Designing a minibinder against ribosomal protein S27

Our target is ribosomal protein S27 from Methylobacteriaceae, or possibly one domain of it. The site combines a largely nonpolar helical face with a neighbouring strand and loops.

Here is the target sequence: MSGILVVALVCLSSVPAQDCTRDTAQDVMTAPAHSPQECLLLGPSIAAGSGRGTEPGTYVKTVCERRR

And here is our starting binder, with 83 residues in three helices: ESELLKGLSKEQLEKFKKNHEIAEKVVAKNKKADEIYKASNKLAVEIFKKGGKKGGKEAMEALMKLQEQILEILKELLEEENN

Backbone model:
């Protein structure tokens, strides 16, 4: 059974949230999570720790991915 | 499991996930909701940045409160659109 991956996507503010994906993001940060619920809370934490996603004109979107 | 999540119940985590799903639906339909969602996410990052490792629990509690406030605003926007 594969784990759960927290994906923090840094997108330009001009990109609608629904279009912020791995393919459109300026930066992608990942970390393991224990549950899908935990995943959504960890995204901002990952961004804060990396120092990315705080720049003007960007935002962070959190996505939970289940791995095989 | 990190120290960051020790203070949260499974019910609180599930509520957070459910609220996030609702917000995403509203954001897809409303440009103002999209802007508020993006601003809220930037604030969430700032909360963790200020909290660091020392303030992890307080940061999570602040994030939960922020989400609830944003969801109330998003619900009002959705009702205005339907009215």
């Amino acid at each position: 059974m594969s784990g759960i991956l927290v994906v923090a996507l840094v997108c330009l503010s001009s990109v609608p949230a629904q279009d912020c994906t791995r393919d459109t993001a300026q930066d992608v940060m990942t970390a393991p999570a224990h549950s899908p619920q935990e995943c959504l809370l960890l995204g901002p934490s990952i961004a804060a720790g990396s120092g990315r996603g705080t720049e003007p004109g960007t935002y962070v979107k959190t996505v939970c991915e289940r791995r095989r | 499991e990190s120290e960051l999540l020790k203070g949260l119940s499974k019910e609180q985590l599930e509520k957070f996930k459910k609220n996030h799903e609702i917000a995403e639906k509203v954001v897809a339909k409303n440009k103002k909701a999209d802007e508020i969602y993006k601003a809220s996410n930037k604030l969430a990052v700032e909360i963790f940045k200020k909290g660091g490792k020392k303030g992890g629990k307080e940061a999570m509690e602040a994030l939960m409160k922020l989400q609830e406030q944003i969801l109330e605003i998003l619900k009002e926007l959705l009702e205005e659109e339907n009215n």

Every structure and binding outcome here comes from computation, not measurement. Each step makes mutations in the binder and compares the result with the parent sequence, the best design so far.

We begin with Phe16His/Asn41Tyr, which produces weaker predicted binding. In the parent, Phe16 on the first helix rests against target Leu40 and Leu41, while Asn41 on the second hydrogen-bonds to the backbone of target Val60. The variant cannot be placed reliably, so we can only suspect that histidine is too polar or tyrosine too bulky.

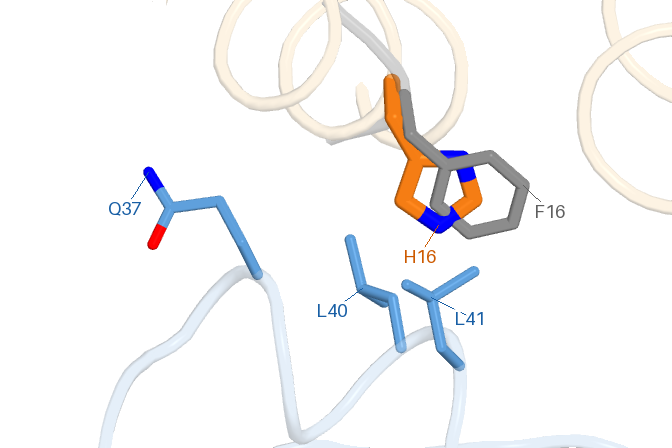
Phe16His is shown near target Gln37, Leu40 and Leu41, with the old side chain gray, the new one orange and the target's residues blue. Only one of the repeated predictions is pictured each time, with dashes for its possible hydrogen bonds; the text follows the consensus of the predictions, so the two can differ.

Lys42Tyr/Val45Ile renders the binder less potent in the prediction. The parent's Lys42 bonds to the backbone of target Thr54, Glu55 and Thr58, and its Val45 nestles among target Pro44, Ala47, Ala48 and Val60. No dependable pose emerges, but the larger side chains may crowd this region.

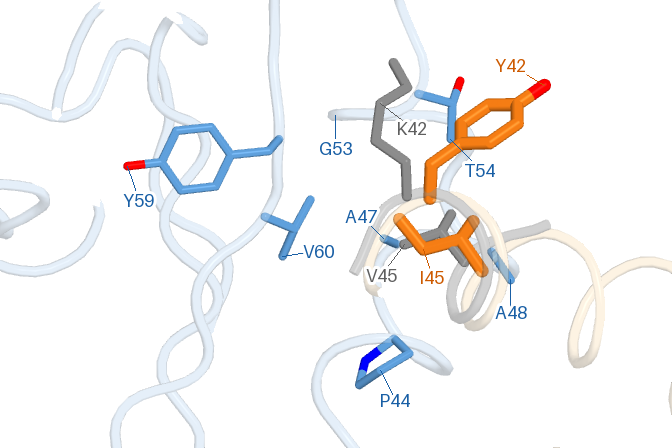
Lys42Tyr and Val45Ile are shown with target Pro44, Ala48, Thr54, Tyr59 and Val60.

For Phe16Asn/Lys38Met, the interface is likely far worse than the parent's. Binder Lys38 normally bonds to the backbone of target Ser13 and Val15 while lying against Pro16 and Tyr59. Methionine cannot donate those bonds, and asparagine offers the target's leucines little nonpolar surface. Either could matter, and the pose is uncertain.

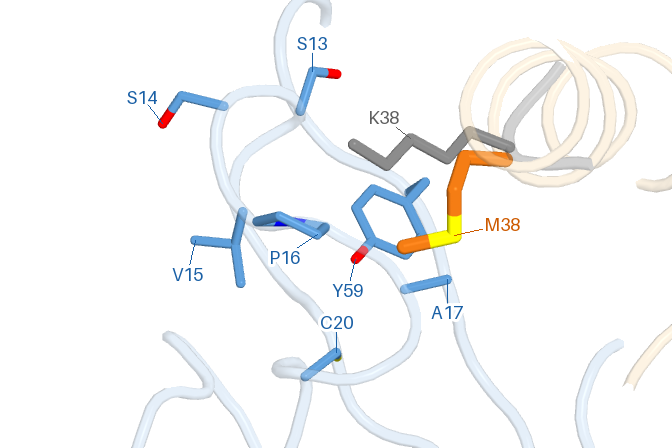
Lys38Met, laid onto the parent's pose, is shown with target Ser13, Val15, Pro16 and Tyr59.

Next we assess Ala28Val/Lys42Val, and it is predicted to bind about as strongly as the parent. Binder Val28 settles against target Gln18, which alanine only grazed. Binder Val42 keeps the contact with target Tyr59 but forfeits lysine's hydrogen bonds, and binder Asn41 loses its bond too. Perhaps gains offset losses, or those bonds contribute little. The parent stays.

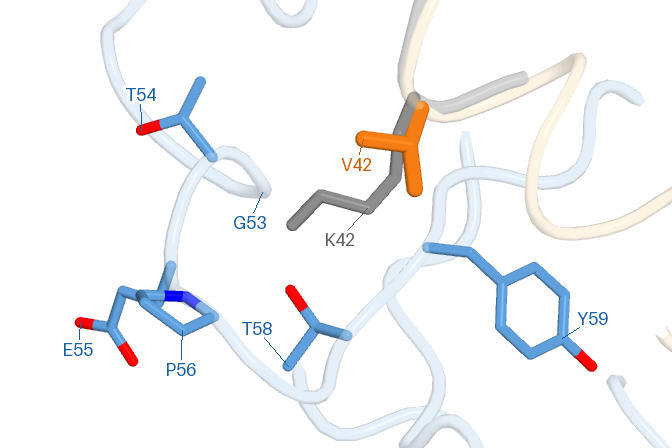
Lys42Val is shown with target Thr54, Glu55, Thr58 and Tyr59.

What Leu13Ile/Asn41Asp produces is much weaker predicted binding. The parent's Leu13 leans on target Gln37, and isoleucine, branching nearer the backbone, may fit differently. Aspartate would put a negative charge beside the backbone of target Val60. With no reliable pose, both explanations are tentative.

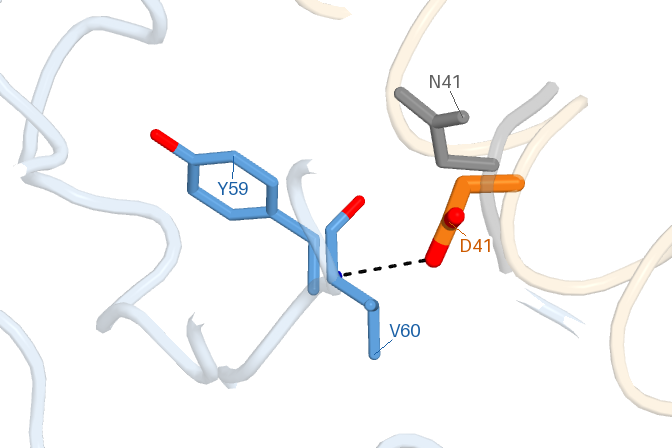
Asn41Asp is shown with target Tyr59 and Val60.

Phe16Leu/Leu66Ala renders the binder far more potent in the prediction. Binder Leu16 still meets target Leu40 and Leu41, while position 66, on the third helix, makes no lasting target contact before or after. Binder Leu4 and Phe48 now reach target Leu41, and binder Ala28 reaches Gln18, although binder Lys17 leaves target Leu40 and binder Asn41 loses its bond. A smaller nonpolar residue at 16 may let the surfaces settle together, but we cannot separate the two mutations. This becomes the parent sequence.

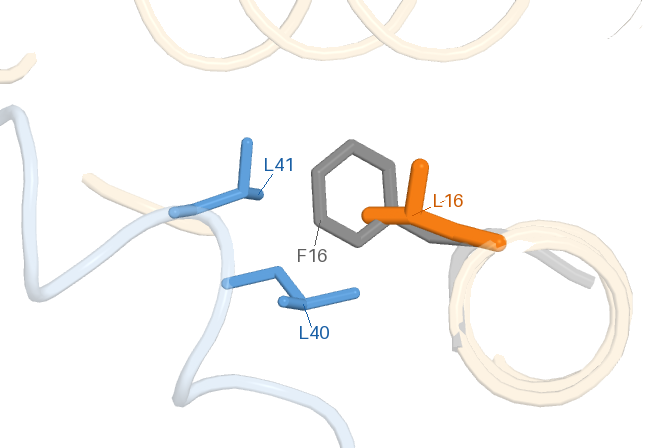
Phe16Leu is shown with target Leu40 and Leu41.

With Lys17Arg/Val45Thr, the interface is likely about equal to the parent's. Binder Arg17 keeps target Pro36 but loses Gln37. Binder Thr45, shaped much like valine, gives up target Pro44 and adds Ala47, Gly53 and Thr54, while binder Glu46 and Lys49 also engage Thr54. The contacts shift without clear benefit, so we keep the parent.

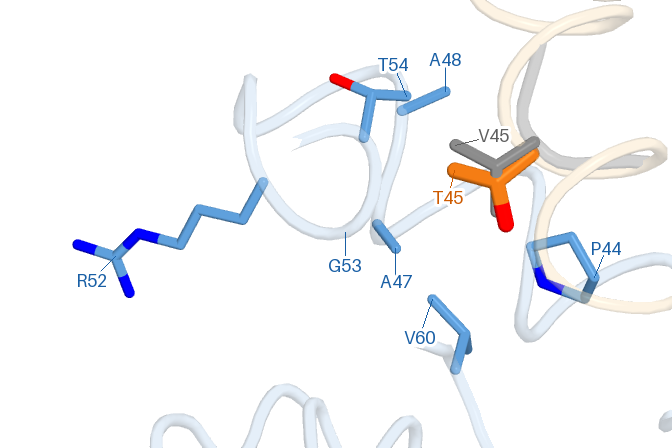
Val45Thr is shown with target Pro44, Ala47, Ala48, Gly53, Thr54 and Val60.

The Leu13Val/Phe48Met variant is predicted to bind far less strongly than the parent. Binder Val13 still touches target Gln37. Binder Met48 retains target Pro44 and Ser45 but loses Leu41. A broad ring may cover this helix better than a flexible chain, though these modest shifts do not fully explain the drop.

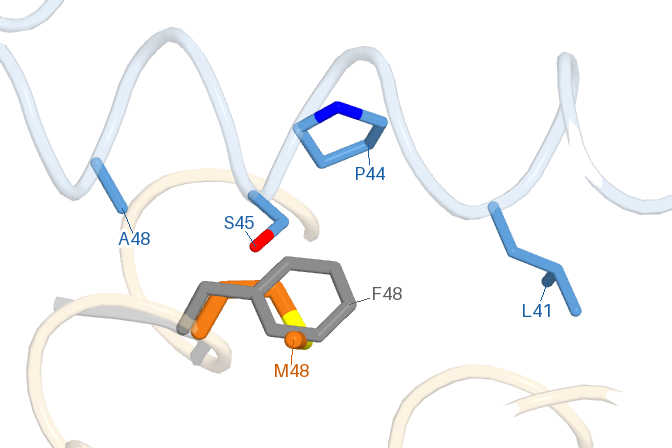
Phe48Met is shown with target Leu41, Pro44, Ser45 and Ala48.

Lys38Leu/Phe48Met produces much weaker predicted binding. We remove both the amine that bonds to target Ser13 and Val15 and the ring over target Pro44 and Ser45. No trustworthy pose results, and either loss could be responsible.

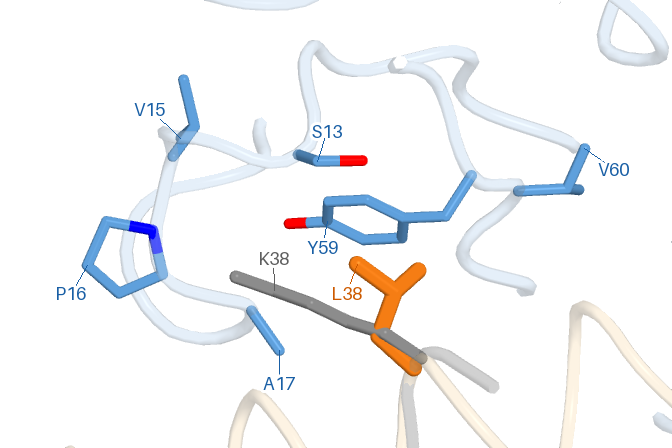
Lys38Leu, laid onto the parent's pose, is shown with target Ser13, Val15, Pro16 and Tyr59.

Leu5Ile/Tyr37Arg/Lys38Leu is expected to render the binder far less potent. In the parent, Leu5 in the opening loop touches target Glu38, and Tyr37 covers target Ala17. The pose is again unresolved. Notice that the positive charge moves one position along, where it presumably cannot replace the backbone bonds made by binder Lys38.

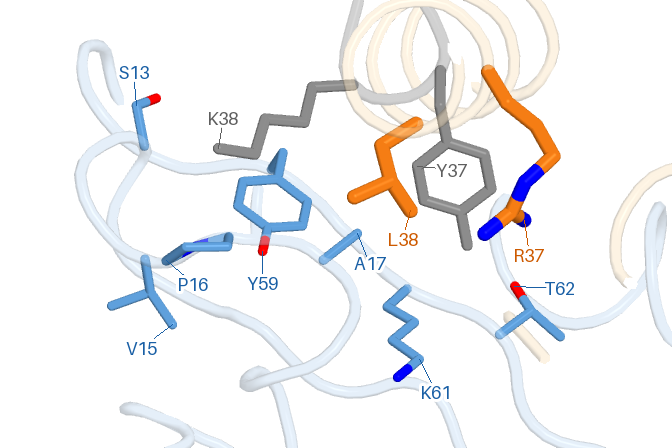
Tyr37Arg and Lys38Leu, laid onto the parent's pose, are shown with target Ser13, Val15, Pro16, Ala17 and Tyr59.

For Glu14Gln/Lys17Glu, the interface is likely worse than the parent's. Binder Glu14 was hydrogen-bonded to target Gln37, whereas Gln14 holds no stable contact. Binder Glu17 takes up a bond to Gln37 and stays against target Pro36, but that appears not to be an equal exchange.

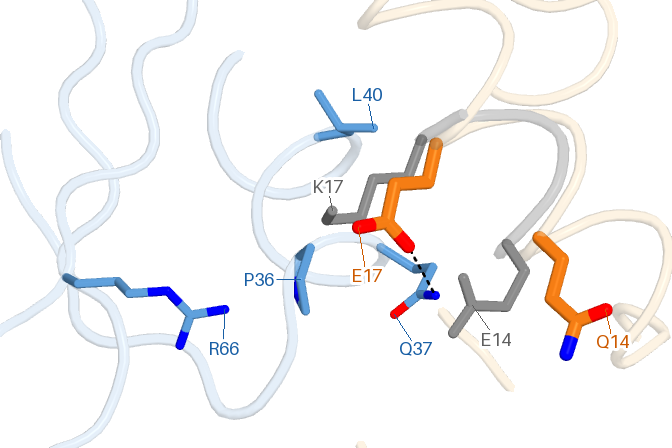
Glu14Gln and Lys17Glu are shown with target Pro36, Gln37 and Leu40.

Now consider Leu8Ile/Lys31Pro/Lys49Leu, which is predicted to bind more strongly than the parent. Binder position 8 still just brushes target Leu41, and position 31 has no persistent target contact either way. Binder Leu49 sits against target Ala48 and Thr54, which lysine scarcely reached, while binder Leu5 and Phe48 lose target Glu38 and Leu41, respectively. The new nonpolar packing is a plausible reason, though it is not isolated. All three mutations enter the parent sequence.

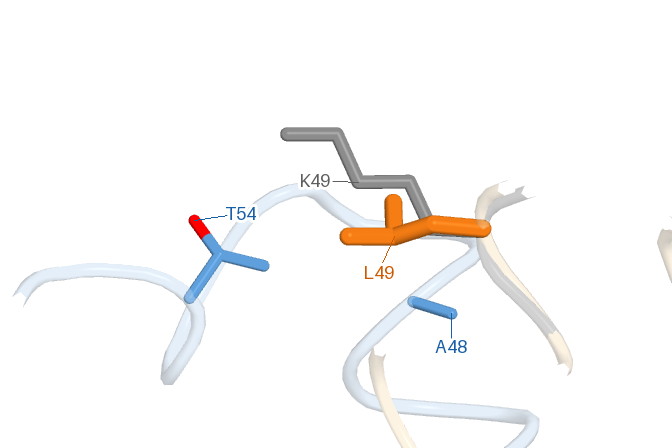
Lys49Leu is shown with target Ala48 and Thr54.

What Leu16Tyr/Val45Ile/Glu58Ile produces is weaker predicted binding. Binder Tyr16 touches target Leu40 as leucine did, and position 58 remains out of steady contact. Binder Ile45 adds target Ala47, but binder Leu49 loses target Thr54. Extra bulk at 16 or 45 may disturb the fit.

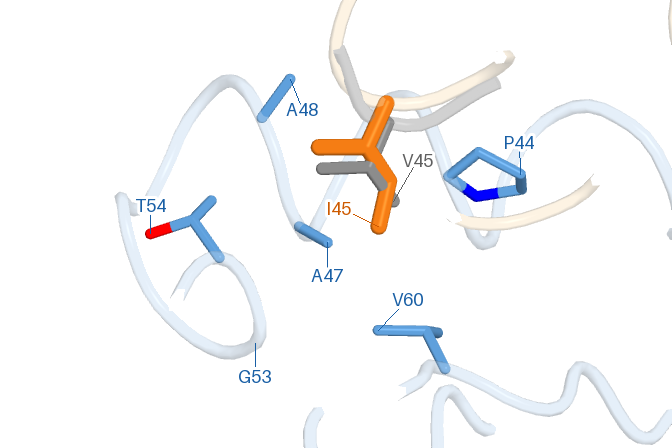
Val45Ile is shown with target Pro44, Ala47, Ala48, Thr54 and Val60.

Leu16Tyr/Ala28Phe/Met60Gln renders the binder far less potent in the prediction. Binder Tyr16 reaches both target leucines, 40 and 41, binder Phe28 remains against target Gln18, and binder Gln60 remains against target Leu41. The contacts alone do not explain this outcome, although polar groups beside those leucines may be costly to bury.

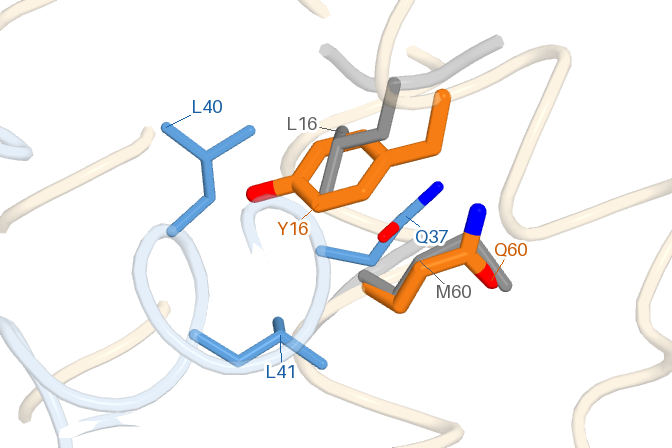
Leu16Tyr and Met60Gln are shown with target Gln37, Leu40 and Leu41.

With Leu13Ile/Tyr37Trp/Lys38Arg, the interface is likely far worse than the parent's. Binder Ile13 makes closer contact with target Gln37, but binder Trp37 loses target Ala17. Binder Arg38 keeps target Ser13 and Tyr59 while losing Val15 and Pro16. Positive charge alone seems insufficient to reproduce lysine's fit in this loop.

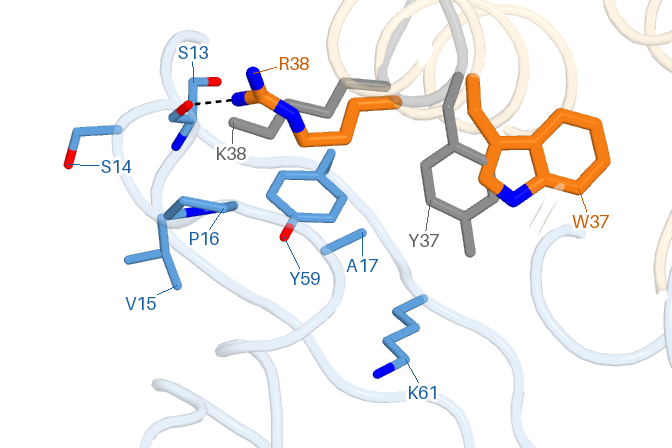
Tyr37Trp and Lys38Arg are shown with target Ser13, Val15, Pro16, Ala17 and Tyr59.

The Leu13Tyr/Val27Ile/Ala28Ser variant is predicted to bind far less strongly than the parent. Binder Tyr13 presses on target Gln37, which leucine now only skims. Binder position 27 stays marginal beside target Ala17, and the backbone of binder Ser28 gains a bond to target Gln18. These added contacts leave the decline unexplained.

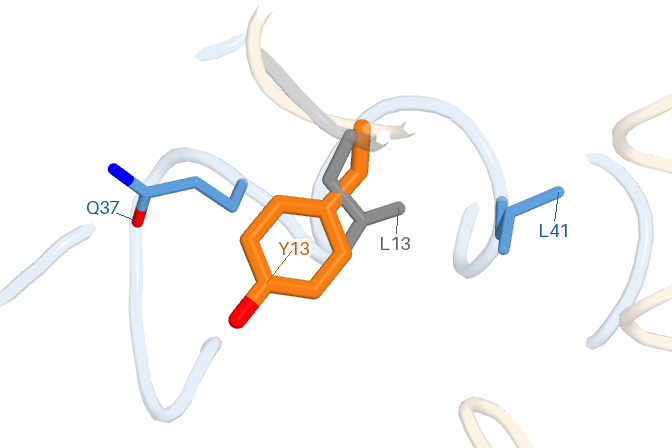
Leu13Tyr is shown with target Gln37 and Leu41.

Glu14Asp/Ala44Arg/Phe48Glu produces much weaker predicted binding. Binder Asp14 preserves the bond to target Gln37, and binder Arg44 adds one to the backbone of target Leu40. Binder Glu48 bonds to target Ser45 but loses Pro44. The new bonds probably cannot repay the cost of putting charges against a mostly nonpolar helix.

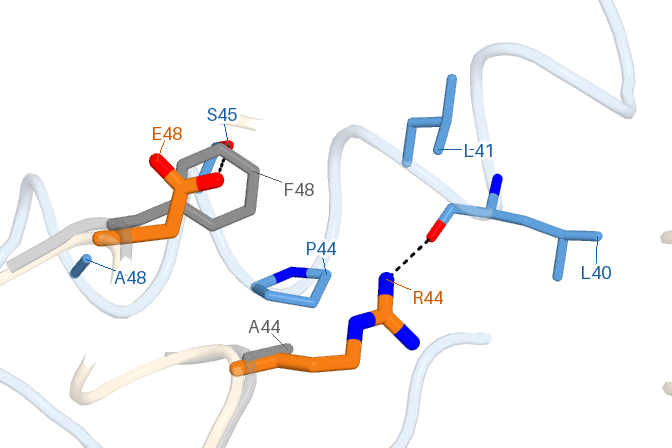
Ala44Arg and Phe48Glu are shown with target Leu40, Leu41, Pro44 and Ser45.

Our best design therefore carries Leu8Ile/Phe16Leu/Lys31Pro/Lys49Leu/Leu66Ala. It is predicted to bind far better than the starting design, with a confidently modelled interface.

Here is its sequence: ESELLKGISKEQLEKLKKNHEIAEKVVAKNPKADEIYKASNKLAVEIFLKGGKKGGKEAMEALMKAQEQILEILKELLEEENN

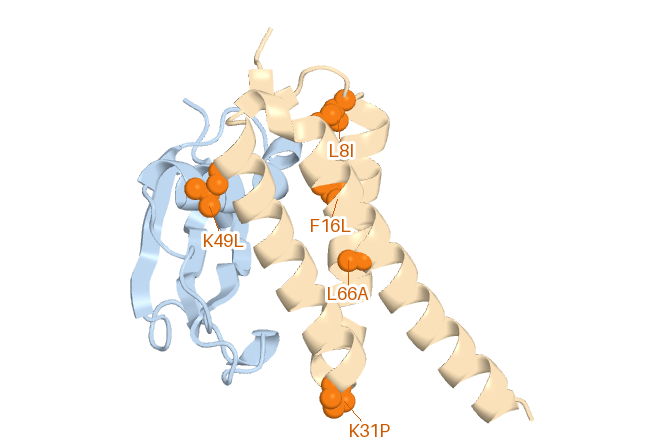
The whole final complex is shown with the target pale blue, the binder pale orange and the side chains that differ from the start as orange spheres.

So what does this target want? Since the mutations came in groups, these are inferences. The predictions favor nonpolar cover along the target's helical face: binder Leu4, Leu16 and Met60 around target Leu40 to Leu42, small Ala44 and Val45 with aromatic Phe48 over target Pro44, and binder Leu49 against target Ala48 and Thr54. Beside that face, they favor binder Lys38 bonding to the backbone of target Ser13 and Val15, Tyr37 on target Ala17, and Glu14 bonding to target Gln37. Binder positions 42 and 45 show some latitude, with valine and threonine, respectively, appearing in variants predicted to match their parents.

The predictions argue against replacing binder Leu13, Lys38 or Phe48, as every variant that did so fares far worse. They also disfavor polar residues at binder position 16, extra bulk at 45, and charges at 44 and 48. On this target, they reward well-fitted side chains more consistently than added contacts.